Q: The target is a DUF952 domain-containing protein from Alphaproteobacteria: MERAFVYKLLTEEEWQAAESVGHAASALDQADGYIHLSTRAQLAETARRHFSGRGRIRLLEFDSAVLAPLRWEPSRGGDIFPHLYGPLEIGKAQAGWWLEPDKDGAPGLPEDLQ

The starting nanobody, numbered sequentially along its chain, is: QVQLVESGGGLVQAGGSLRLSCAASGSIFSIYNMGWYRQAPGKQRDFLAVITSSGSTSYADSVKGRFTISRDNAKNTAYLQMNSLKVEDTAVYYCAAWNINVPNSRYWGQGTQVTVSS

The predicted pose of the binder on its target:
């Protein structure tokens, strides 16, 4: 099911901060008042668009059932994205990867993702 | 490397209780998150509960209030207390252990059958 798993991308600095406090939020998350997440299908575009040129990126995978309250809402462009209206506890991630930038600077997605 | 062995499954009447255990061996248990999942025939494996290495818990809505996950780091064991069991809880139950900072660190047990009769 395309909504069974949701993903969080974090810069290395955001990941290090999350490790010290147990939960993750980007600056955008804090400004908007909810945690921005992606589906598997949305991940490549989100990584390219928002995480290019940022060095290696931490990717976390969560079963959507672990996260509450999770809402599926339109974002810019009208597509429906998962938004978490609570803390994103990194210990509840079921998988994690480091994404290395490709030659264009965009984070390369792992081949074993899915 | 971590090896996981579930136990405590069996046949129980609706409304009854079971306690599953997941004994871990090999690596240091205390750095791992522990989870319980189940799979009914013909269905995908479903998340039920997690307890993090720091002790934080989360539950799927279908079991919240009925199931309780816990861990005993001294015994290298995680538990799933299942109360108010329903026929739809019938499945093979799996424990999992992982640490996302350790490559290839997701381990599964063999599964234990839980059958809830009406």

A: Every structure and effect described here comes from a computer prediction rather than a measurement.

Q: What happens when the binder takes the swaps T52D and R106L?

A: T52, in CDR2, rests against target G91, while R106, in CDR3, hydrogen-bonds to the backbone of target Q94. The modelled interface deteriorates sharply, so the starting design stays. The mutant has no reliable placement on the target, and the two effects cannot be separated.

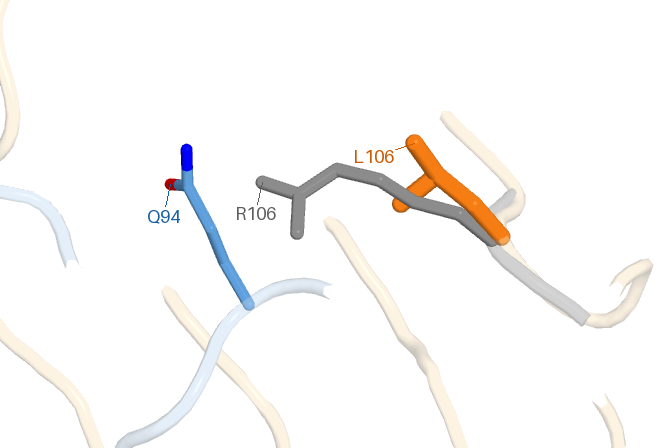
R106L is overlaid on the earlier pose near target Q94, with the old side chain gray, the new one orange and target residues blue. These views use one predicted model apiece and draw its polar contacts as dashes; the discussion ignores those that don't recur across predictions.

Q: What about V50L, in CDR2?

A: V50 touches target K92. This mutant is predicted to bind much more tightly and becomes the running best. Leucine reaches target V66 as well as K92, and binder S58 gains a hydrogen bond to K92. The extra carbon probably fills a gap between V66 and the lysine's nonpolar stem.

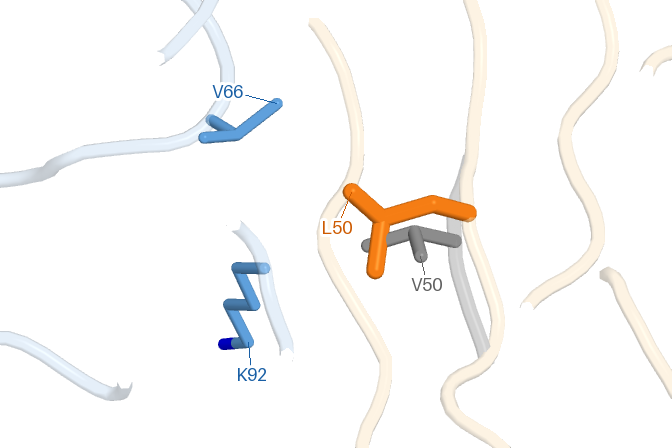
Binder swap V50L is shown with target V66 and K92.

Q: With L50 in place, how does W98F fare?

A: W98, in CDR3, hydrogen-bonds to the backbone of target A93 and lies against Q94. Predicted affinity is lower, and the swap is dropped. Phenylalanine keeps the Q94 contact but lacks tryptophan's ring NH. The lost bond seems to go uncompensated here, despite a new salt bridge between binder R106 and target E61.

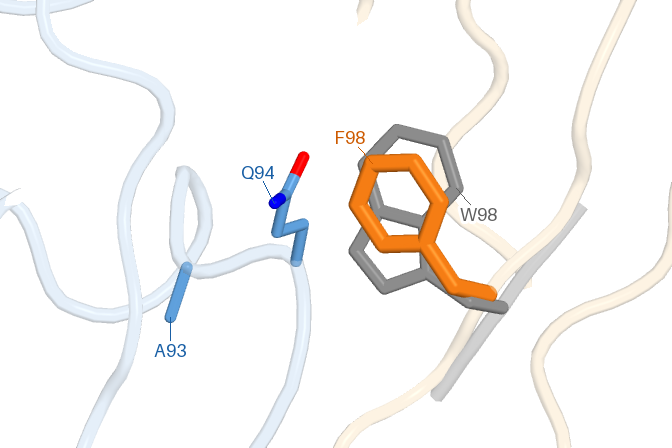
Binder swap W98F appears beside target A93 and Q94.

Q: And L50F?

A: L50 sits against target V66 and K92. The calculation strongly disfavors phenylalanine, so leucine stays. No dependable binding arrangement emerges. The space may suit leucine better than valine yet be too tight for a rigid ring.

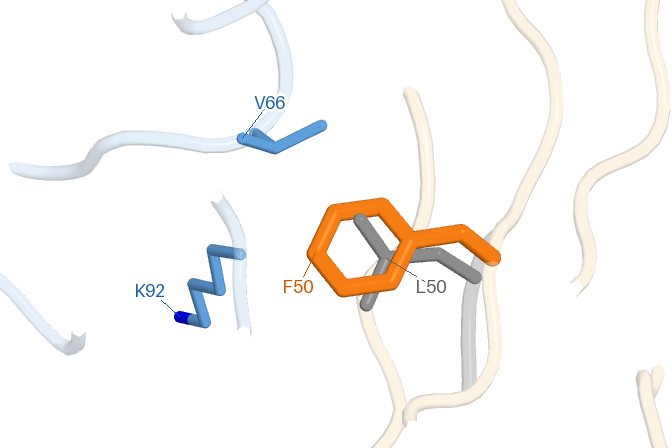
Binder swap L50F is drawn with target V66 and K92.

Q: What does I100L do in CDR3?

A: I100 contacts target A93 and A95, and its backbone hydrogen-bonds to target R58. Predicted binding is far weaker, and isoleucine is retained. The mutant cannot be placed with confidence. Since these side chains are equal in size, the position of the branch probably matters.

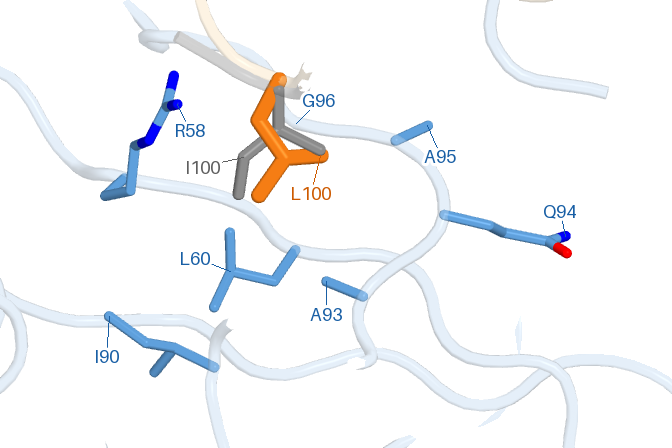
Binder swap I100L is shown among target R58, L60, A93 and A95.

Q: Suppose S56Y accompanies I100L?

A: S56, in CDR2, hydrogen-bonds to target E89, while I100 meets target R58, A93 and A95. The modelled interface deteriorates greatly, leaving the running best unchanged. The placement is again uncertain. I100L could account for that alone, so this says little about tyrosine.

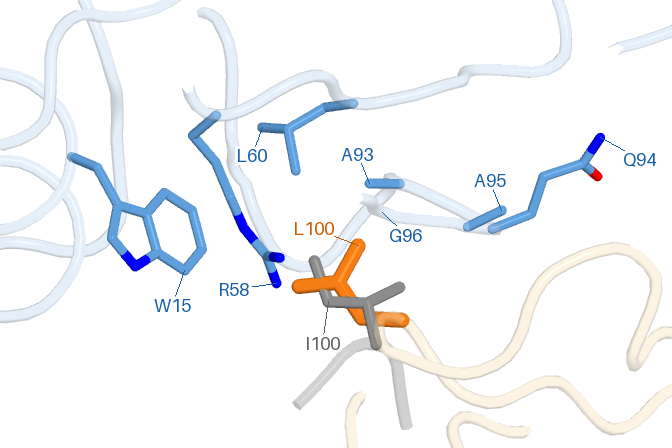
The I100L swap of this pair appears with target W15, R58, A93 and A95.

Q: How about N33T, in CDR1?

A: N33 hydrogen-bonds to the backbone of target G91. The modelled interface improves, and T33 joins the running best. Threonine keeps that bond, while binder N101 gains one to target E19 and framework residue F47 loses contact with target D63. The local contact does not explain the gain, which may come from a small shift in how the binder sits.

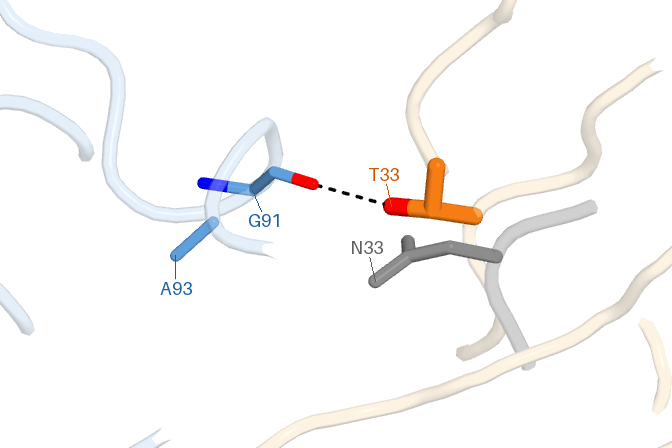
Binder swap N33T is shown near target G91 and A93.

Q: What follows from S56D?

A: S56 donates a hydrogen bond to target E89. Predicted affinity is much lower, so serine stays. Aspartate ends up against E89, and the likely cost is repulsion between two negative charges where a hydroxyl had offered a partner.

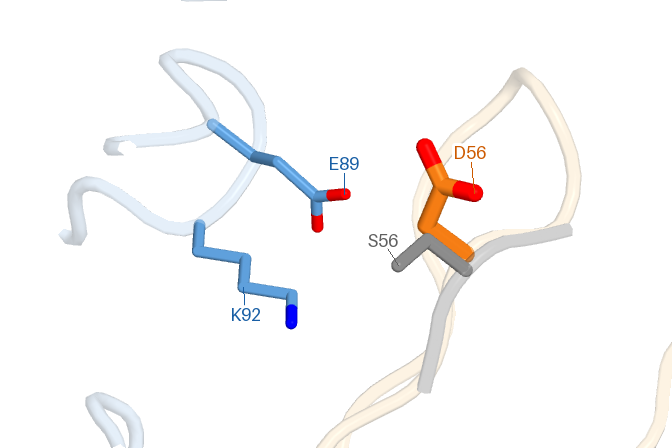
Binder swap S56D is drawn beside target E89 and K92.

Q: What about W98F together with N101Q?

A: W98 bonds to the backbone of target A93 and touches Q94, while N101, also in CDR3, hydrogen-bonds to target E19 and R58. The pair is favored by the calculation, and both swaps enter the running best. F98 now lies against target K92, A93 and Q94. Q101 keeps the E19 bond, gives up R58 and touches target W15, and binder I100 reaches target L60.

Broader packing may outweigh the lost bonds. W98F alone is disfavored in the earlier N33 background, so its effect seems to depend on its neighbors, and neither swap can take sole credit.

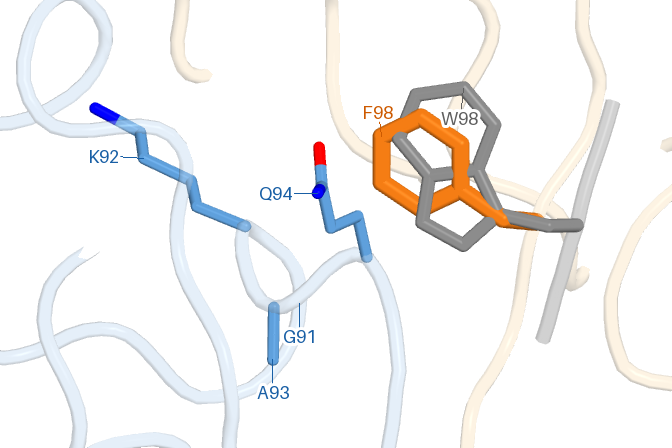
The W98F swap of this pair appears with target G91, K92, A93 and Q94.

Q: From there, what does I100G do?

A: I100 now nestles among target W15, L60, A93 and A95, with its backbone bonded to R58. The mutant is predicted to bind more weakly and is set aside. Glycine forms backbone-to-backbone hydrogen bonds with target A93 and G96, but binder Q101 and R106 lose their bonds to target E19 and Q94, respectively. The new bonds probably make up only part of the lost nonpolar packing.

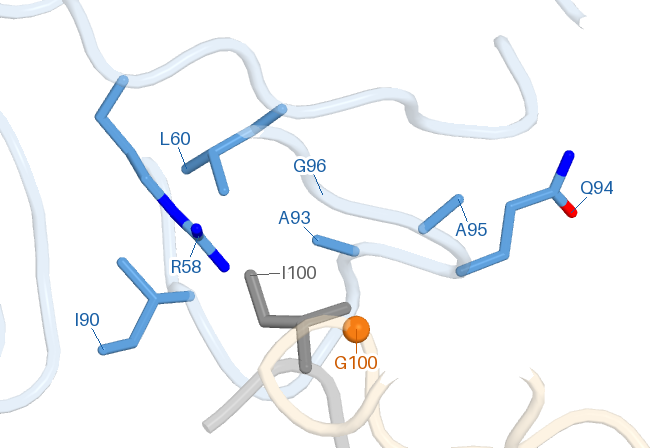
Binder swap I100G is shown among target R58, L60, A93, A95 and G96.

Q: And I100A with R106P?

A: I100 fills that same nonpolar patch, and R106 both touches target Q94 and bonds to its backbone. Predicted affinity falls steeply, and neither swap is kept. There is no trustworthy complex to inspect. Alanine may underfill the patch, and proline may distort CDR3, but their shares are unknown.

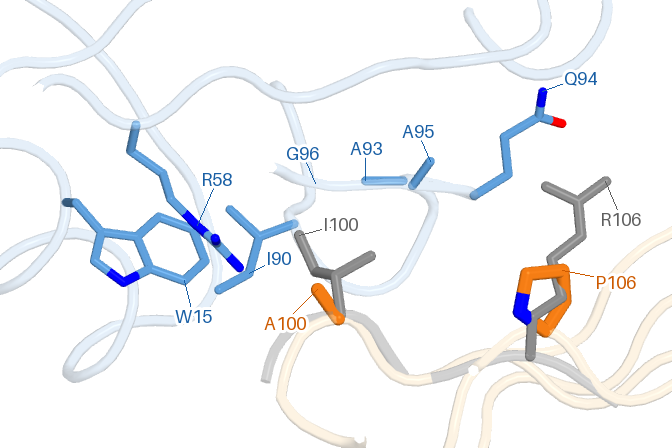
I100A and R106P are overlaid on the earlier pose near target W15, A93, Q94 and A95.

Q: How does R106Y fare by itself?

A: R106 lies along target Q94 and bonds to its backbone. The calculation heavily disfavors the swap, so arginine remains. The binder adopts a different pose, with tyrosine against target H23. This suggests that arginine's long, flexible hydrogen-bond donor helps hold the original orientation.

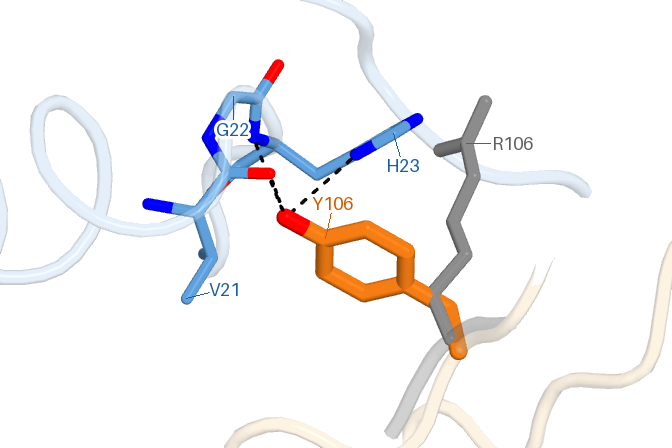
R106Y is shown near target V21, G22 and H23, with the old binder overlaid on the new pose.

Q: What happens with T52S and S58T, both in CDR2?

A: T52 contacts target G91 and K92. Binder S58 touches target V66 and hydrogen-bonds to its backbone and to K92. The modelled interface deteriorates, and the running best stands. S52 has no consistent contact, while T58 keeps the V66 contact and K92 bond but loses the backbone bond. Binder S56 also loses its bond to target E89, and binder T57 and F98 let go of K92. The pair seems to loosen the network around that lysine.

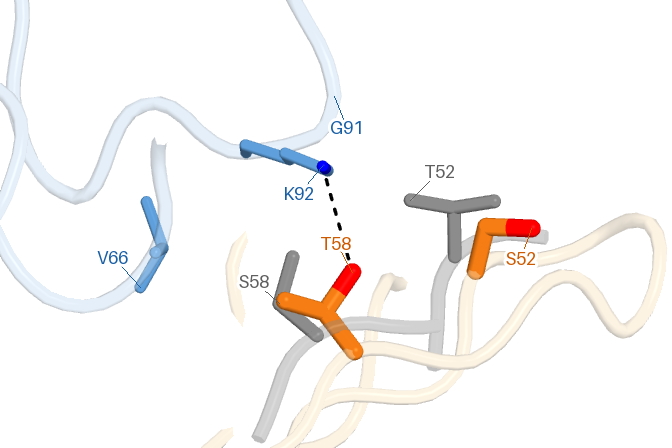
Binder swaps T52S and S58T appear with target V66, G91 and K92.

Q: What about T33L plus Q101W?

A: T33 bonds to the backbone of target G91, while Q101 touches target W15 and bonds to E19. The mutant is predicted to bind far more weakly and is discarded. Its position on the target is unresolved. Both swaps put bulky, largely nonpolar groups where polar ones made hydrogen bonds, so either could be responsible.

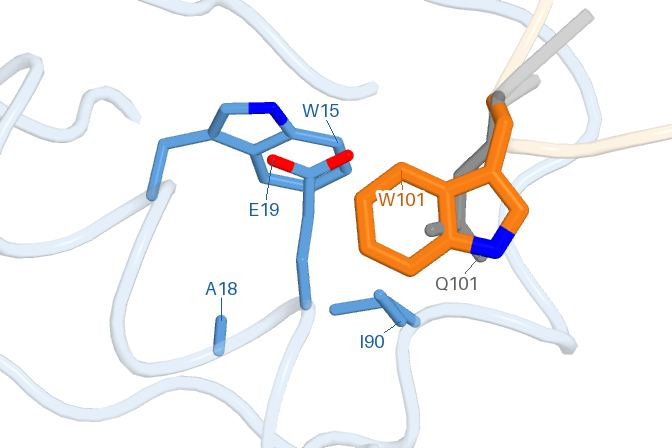
Q101W is overlaid on the earlier pose near target W15, A18, E19 and I90.

Q: And binder S58V on its own?

A: The serine touches target V66 and hydrogen-bonds to its backbone and to K92. The modelled interface deteriorates severely, so S58 is kept. Valine touches both residues but bonds to neither, and binder T52 and T57 lose their holds on K92. The missing hydroxyl is the likely cause, consistent with the milder decline of the mutant containing threonine here.

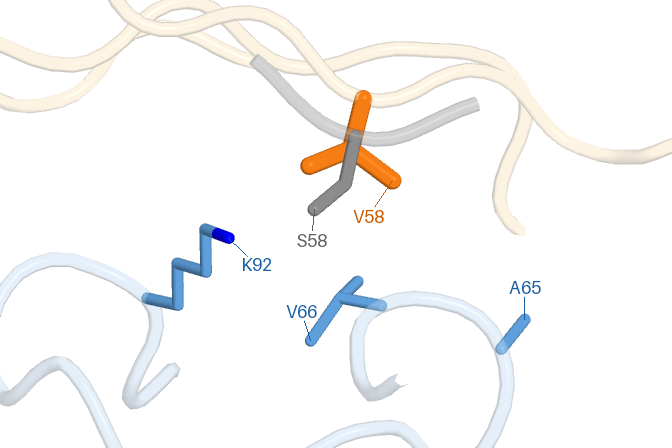
Binder swap S58V is drawn with target A65, V66 and K92.

Q: What does F98L do?

A: F98 spans target K92, A93 and Q94. Predicted affinity is far lower, and phenylalanine stays. No convincing pose is available to explain why, though a flat ring may cover this stretch better than branched leucine.

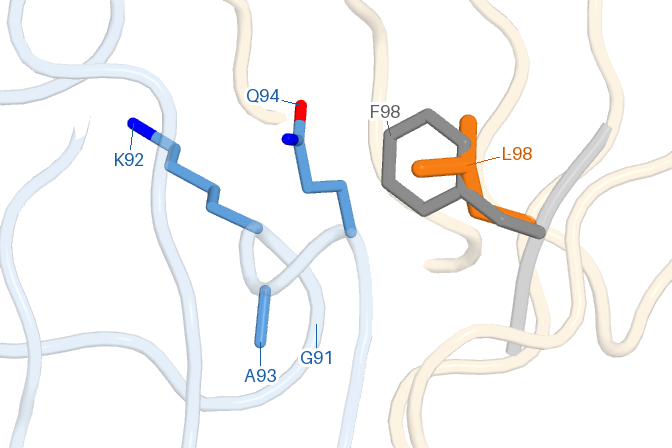
F98L is overlaid on the earlier pose beside target G91, K92, A93 and Q94.

Q: How about F98H with I100W?

A: F98 covers target K92 through Q94, and I100 meets target W15, R58, L60, A93 and A95. The pair is strongly disfavored by the calculation and is not adopted. The binder cannot be reliably positioned. Histidine may be too polar or tryptophan too large, but neither swap is isolated.

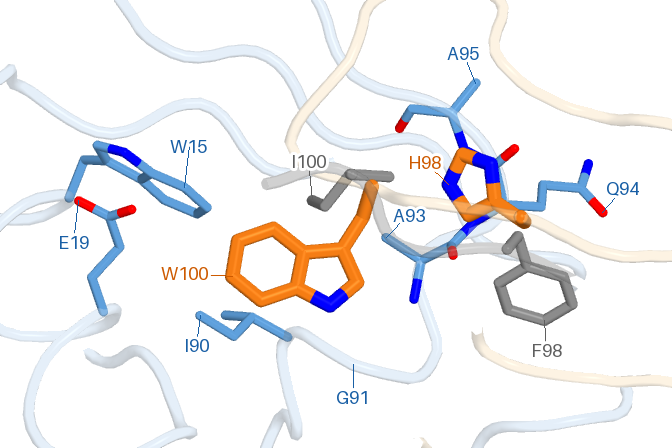
F98H and I100W are overlaid on the earlier pose near target W15, A93, Q94 and A95.

Q: Which design comes out best overall?

A: The one carrying N33T, V50L, W98F and N101Q is predicted to bind much more tightly than the start, with a confidently modelled interface. Its sequence is: QVQLVESGGGLVQAGGSLRLSCAASGSIFSIYTMGWYRQAPGKQRDFLALITSSGSTSYADSVKGRFTISRDNAKNTAYLQMNSLKVEDTAVYYCAAFNIQVPNSRYWGQGTQVTVSS

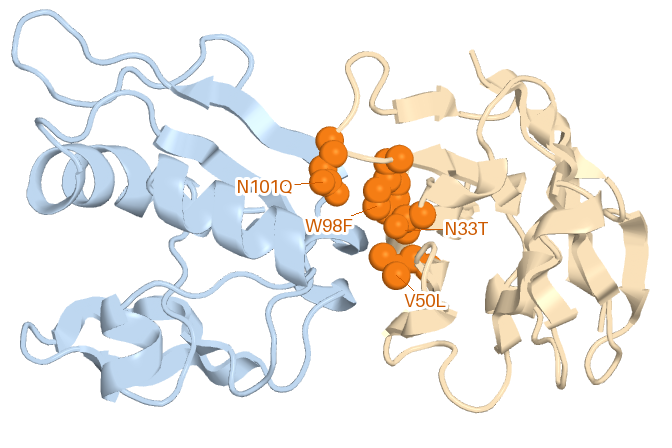
The final complex shows the target in pale blue and the binder in pale orange, with side chains that differ from the start as orange spheres.

Q: What does this target want from a binder?

A: The predictions favor closely fitted nonpolar side chains at three binder positions. Leucine at 50 meets target V66 and K92, and isoleucine at 100 sits among target W15, L60, A93 and A95. An aromatic ring at 98 covers target K92 through Q94, with phenylalanine favored in the company of binder T33 and Q101.

Around these, they favor hydrogen bonding, from binder T33 to the backbone of target G91, Q101 to target E19, and R106 to the backbone of target Q94. In CDR2, the small residues T52, S56, T57 and S58 surround target K92, with the serines also bonding to target E89 and the V66 backbone.

They disfavor a negative charge at binder position 56, phenylalanine at 50, loss of the hydroxyl at 58, leucine at 98 or 100, glycine at 100 and tyrosine at 106.